Fitting a nanobody to a helical Streptomyces protein

The target, a DUF5133 domain-containing protein from an unclassified Streptomyces, offers a largely helical site where leucine, valine and alanine lie among charged residues. The chemical problem is to cover the nonpolar surface without crowding it or burying a charge that has no partner.

Target sequence: MITPPPQTLRALLARYAEACVRMLEADTAARRRVVQDTAYTLCVATGTCDIKDALAEADRLLAEGRSDASVRRPGAGRDQAGQTLVA

Starting nanobody: QVQLQESGGGLVQAGGSLRLSCAASGQTNSILFMGWFRQAPGKEREFVALILNIVFFKYYADSVQGRFTISRDNAETTVYLQMNSLKPEDTAVYYCAATSLRGIPNLIQDDYWGQGTQVTVSS

Numbering runs sequentially along each chain, without an antibody scheme. All structures and binding changes here are computed, and none is measured in a laboratory. Each design makes one substitution in the incumbent, the best binder so far, and is compared with it.

1. Could T99I, in the binder's CDR3, weaken the interaction with the target? Prediction: Unlikely; it should stay similar. T99 only grazes target L24, whereas isoleucine packs against it. The nonpolar pairing is reasonable but brings no evident benefit, so the starting design remains the incumbent.

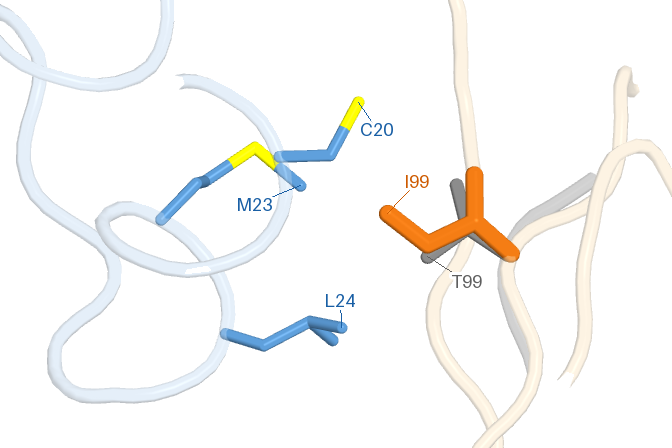
T99I beside target C20, M23 and L24, with the old side chain gray, the new one orange and target residues blue. These views use one predicted model apiece and draw its polar contacts as dashes; the discussion ignores those that don't recur across predictions.

2. Could L50E, in CDR2, cost the binder some of its grip? Prediction: Yes, the modelled grip loosens drastically. L50 lies at the edge of contact with target A17 and V21, neither of which can compensate a carboxylate. Burying a charge is a plausible cause, though the variant cannot be placed reliably on the target. Leucine stays.

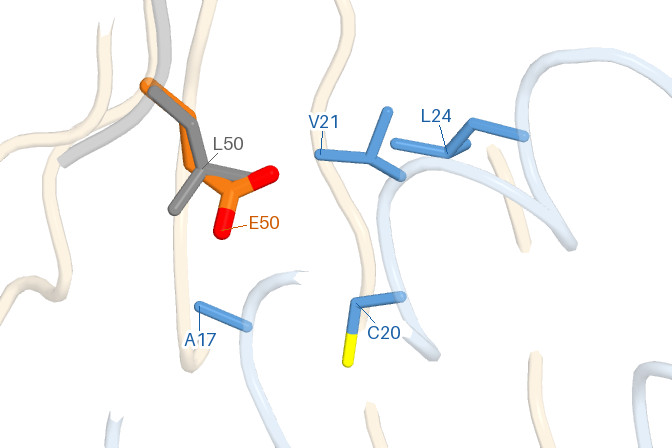
L50E laid onto the earlier design's pose, with target A17, C20, V21 and L24.

3. What consequence does L32F, in CDR1, have for binding? Prediction: Binding is expected to weaken. Leucine rests against target I51 and K52, while phenylalanine meets target Y16 and L55 in a shifted pose. The larger ring seems unable to occupy leucine's place, and the incumbent stands.

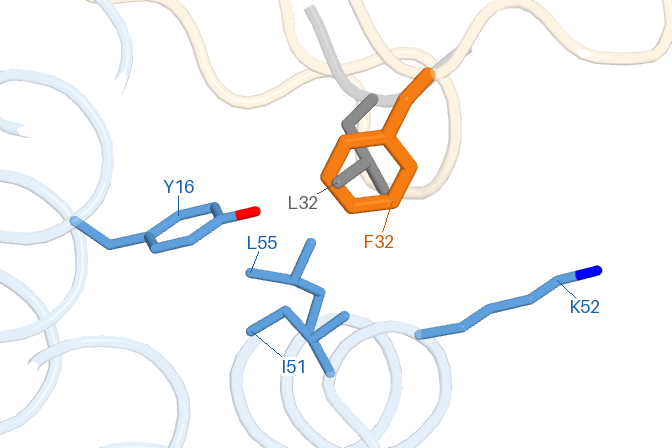
L32F with target Y16, I51, K52 and L55.

4. Is D111S, in CDR3, a gain-of-affinity substitution? Prediction: Yes, computed affinity improves. D111 presses against target M23 and L24, close to the like charge of target D27. Small, neutral serine only brushes the nonpolar pair, so relief from repulsion and charge burial probably explains the gain. Elsewhere, binder V55 gains target L55 and binder Y59 gains A17, while binder L32 leaves K52 and F57 leaves A17. This design becomes the incumbent.

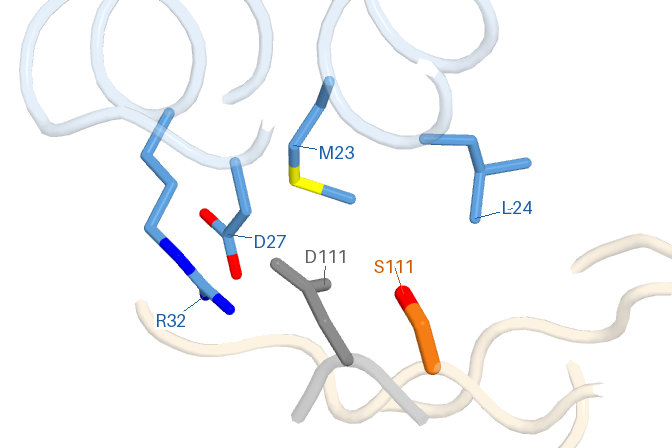
D111S with target M23, L24, D27 and R32.

5. Could L101F, in CDR3, weaken the interaction? Prediction: Yes, it likely does. Leucine spans target I51 and K52, but the ring keeps only I51. Binder N29 gains a backbone hydrogen bond to K52, while binder F37 loses target V21 and F56 loses its backbone hydrogen bond to target D59. The exchange appears unfavorable, and L101 is retained.

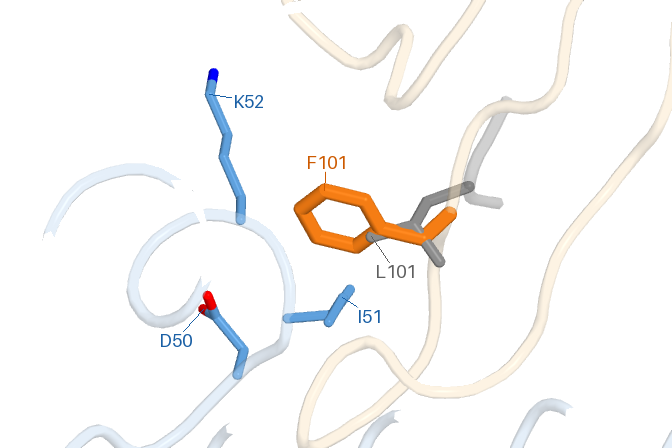
L101F with target D50, I51 and K52.

6. Could Q109P, in CDR3, cost the binder some grip? Prediction: Yes, the grip is expected to loosen greatly. Q109 hydrogen-bonds to target Y16 and has a backbone hydrogen bond with target R32; proline trades these for packing on target M23. The pose moves, and binder V55 and Y59 lose some of their packing. Proline's rigid ring and missing amide hydrogen probably disrupt this polar anchor. The design is dropped.

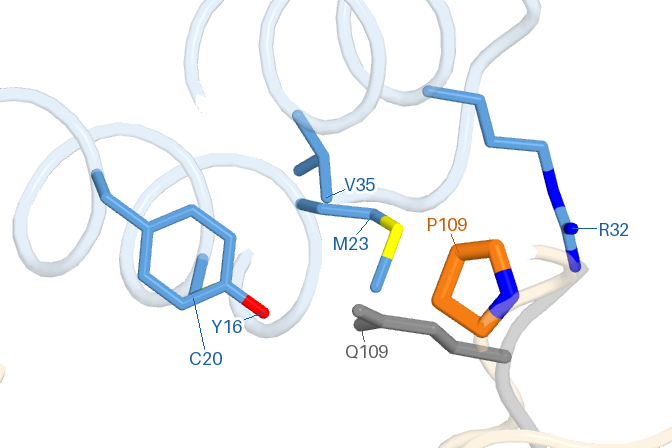
Q109P with target Y16, C20, M23, R32 and V35.

7. What does V55A, in CDR2, do to binding? Prediction: Binding should become weaker. Binder V55 nestles among target L13, L55, A58 and D59, whereas alanine scarcely reaches D59. Removing valine's branches likely leaves this mostly nonpolar patch uncovered, so valine stays.

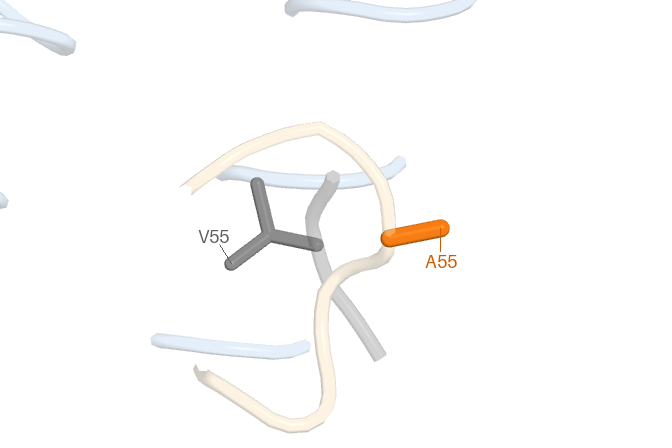
V55A, with the old binder laid onto the new pose and no target residue near enough to draw.

8. Is Y59F, in CDR2, a gain-of-affinity substitution? Prediction: No, it reduces predicted affinity. Tyrosine lies across target A17, E18 and V21, and phenylalanine loses V21. Binder T99 gains target L24, but the backbone hydrogen bond between binder F56 and target D59 disappears. The hydroxyl has no identified bonding partner, so its apparent value is not fully explained. The incumbent is unchanged.

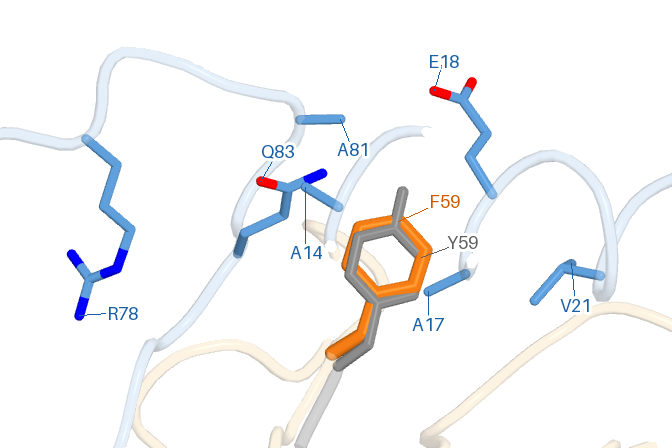
Y59F with target A14, A17, E18, V21, R78, A81 and Q83.

9. Could K58T, in CDR2, weaken the interaction? Prediction: Unlikely; it should strengthen it. Lysine merely skims target Q83, and threonine has no lasting target contact. Binder N29 gains its backbone hydrogen bond to target K52 and F57 reaches target R10, although Q109 loses its bond to target Y16. The benefit looks indirect, perhaps through how the loop settles. K58T joins D111S in the new incumbent.

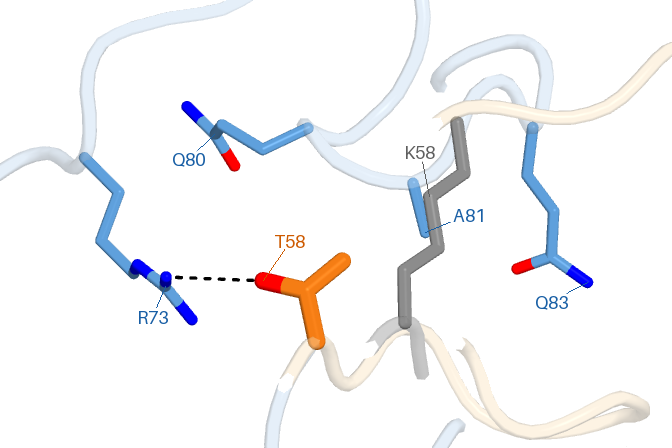
K58T with target R73, Q80, A81 and Q83.

10. Could L32F cost this incumbent some grip? Prediction: Yes, the computed grip loosens. The CDR1 residue gives up target I51 for Y16, and the pose shifts again. Binder T99 picks up target L24, but N29 loses its bond to target K52. A similar result in both backgrounds suggests that the ring fits poorly, and leucine remains.

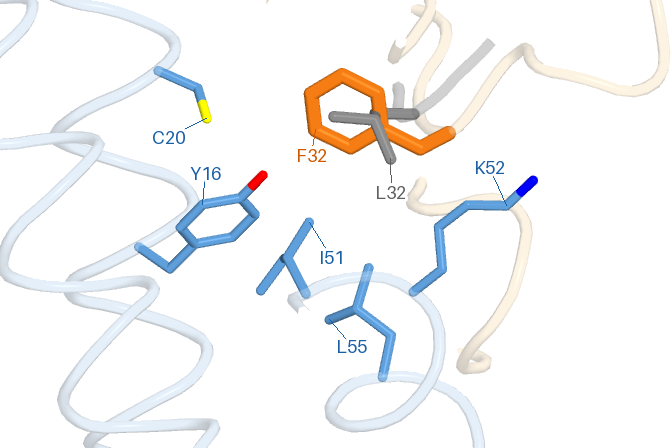
L32F with target Y16, C20, I51, K52 and L55.

11. What consequence does F57E, in CDR2, have for binding? Prediction: Essentially none; modelled binding is about the same. Packing against target R10, L13 and A14 gives way to a salt bridge with R10. In the altered pose, binder F47, L52 and T58 find target L85, L13 and Q83 respectively, while binder Y59 loses E18 and V21, and F56 loses its bond to target D59. Gains and losses seem to cancel, and F57 is kept.

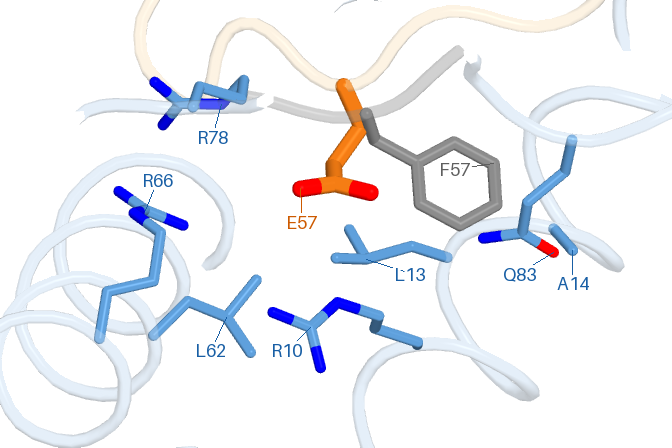
F57E with target R10, L13, A14, L62, R66, R78 and Q83.

12. Is F33G, in CDR1, a gain-of-affinity substitution? Prediction: Yes, affinity is expected to improve. The ring leans on target C20 and L24, whereas glycine makes no persistent contact. The binder repositions, bringing its L50 against target A17 and V21 and its F57 against A17. The bulky ring may have been holding CDR2 away from the helix. F33G is carried forward in the new incumbent.

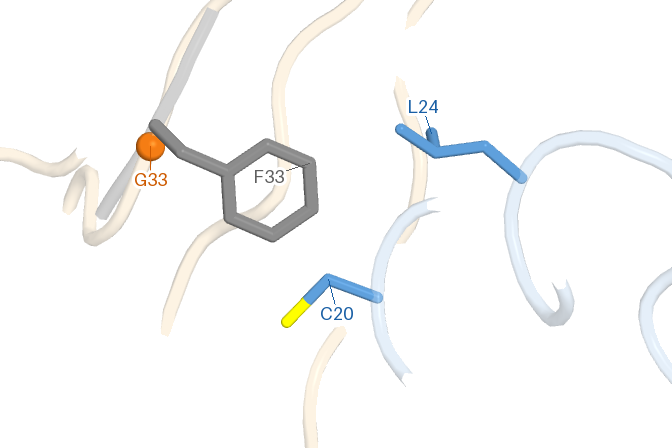
F33G with target C20 and L24.

13. Could I108E, in CDR3, weaken the interaction? Prediction: Unlikely; it should remain similar. Isoleucine has no stable target contact, and glutamate only just reaches target Q36. The pose changes and binder F57 loses target R10. This peripheral position probably leaves the charge exposed to water, and the substitution is not adopted.

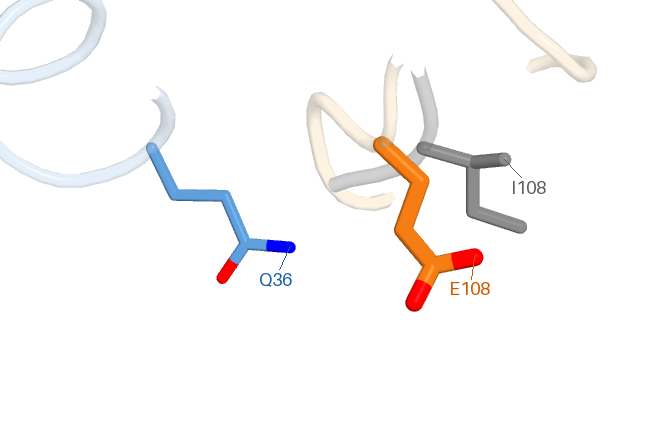
I108E with target Q36.

14. Could L101F cost the present incumbent some grip? Prediction: No, the modelled grip stays much as before. This time the CDR3 ring keeps target K52 and loses I51 as the pose shifts. The earlier penalty evidently depends on the surrounding binder, though the contacts do not show why. Leucine, which reaches both residues, stays.

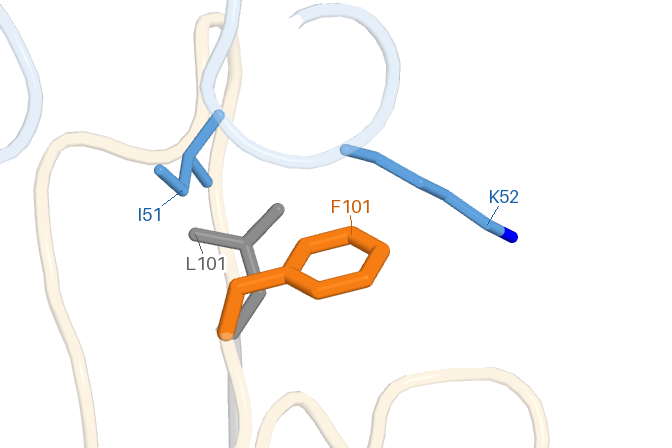
L101F with target I51 and K52.

15. How does V55R, in CDR2, affect binding? Prediction: Binding is likely to weaken. Arginine forms a salt bridge and a backbone hydrogen bond with target D59 but abandons target L13, L55 and A58. The pose shifts: binder L32 gains packing, I54 trades target K52 and A56 for L13, and F56 loses its bond to D59. As with alanine, lost nonpolar coverage is the likely cost, and the ion pair does not repay it. Valine is retained.

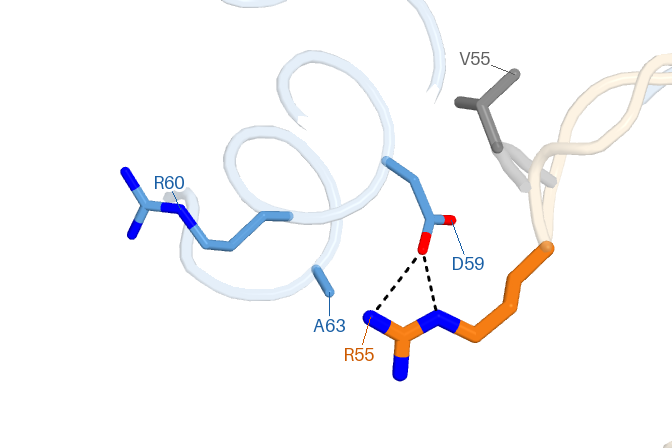
V55R, with the old binder laid onto the new pose, and target D59, R60 and A63.

16. Is N29Q, in CDR1, a gain-of-affinity substitution? Prediction: No, computed affinity is roughly unchanged. Either residue makes the backbone hydrogen bond with target K52, so the longer amide side chain seems to matter little. The incumbent stands.

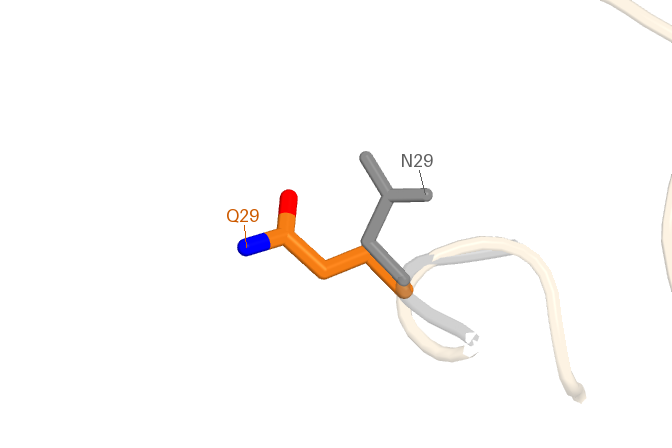
N29Q, with no target residue close enough to be drawn.

17. Could L52Y, in CDR2, weaken the interaction? Prediction: Yes, it likely weakens it severely. Binder L52 sits against target Y16. Tyrosine keeps that contact and adds packing on target A17 and a hydrogen bond to its backbone. However, the pose moves, separating binder L50 from target V21, F57 from A17 and L101 from target K52. The larger side chain probably wedges the surfaces apart, and leucine stays.

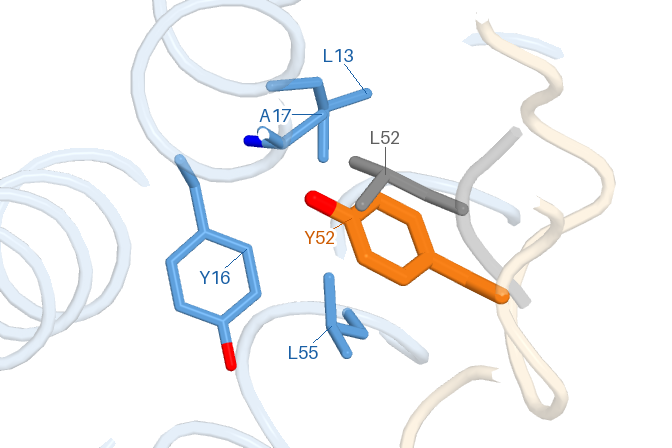
L52Y with target L13, Y16, A17 and L55.

The best design overall is design 12, which carries F33G, K58T and D111S. It is predicted to bind far better than the starting nanobody, with a confidently modelled interface.

Final sequence: QVQLQESGGGLVQAGGSLRLSCAASGQTNSILGMGWFRQAPGKEREFVALILNIVFFTYYADSVQGRFTISRDNAETTVYLQMNSLKPEDTAVYYCAATSLRGIPNLIQDSYWGQGTQVTVSS

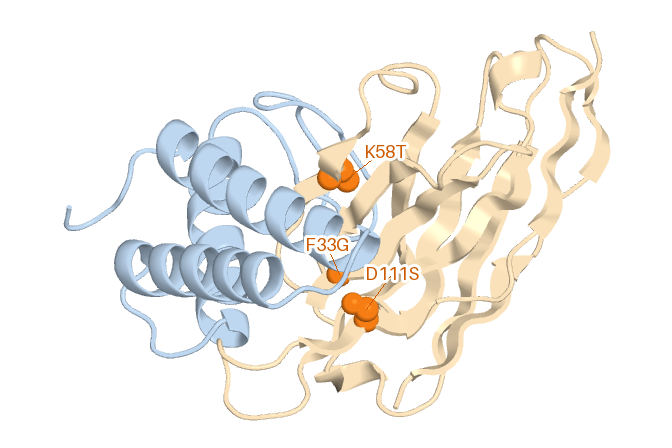
The final complex, with the target pale blue, the binder pale orange and side chains that differ from the start as orange spheres.

What does this target want from a binder? The predictions favor close nonpolar packing, much of it from CDR2: binder L50 over target A17 and V21, binder L52 against target Y16, binder V55 beside target L13, L55 and A58, and binder Y59 across target A17, E18 and V21. Leucines at binder positions 32 and 101 cover target I51. Framework F37, F47 and W113 cover the patch around target V21 and L24, although their importance is untested.

Polar contacts complete the modelled interface. Binder Q109 bonds with target Y16 and R32, binder N29 and F56 have backbone hydrogen bonds with target K52 and D59 respectively, and binder D110 forms a salt bridge with R32.

The predictions also favor less bulk or charge in places: glycine at binder position 33, threonine at 58 and serine at 111, near target D27. They argue against glutamate at 50, larger rings at 32 or 52, alanine or arginine at 55, removing the hydroxyl at 59, and proline at 109. Positions 29, 57, 99 and 108 tolerate the alternatives tried. A new hydrogen bond or salt bridge is not expected to help when it displaces the packing around it.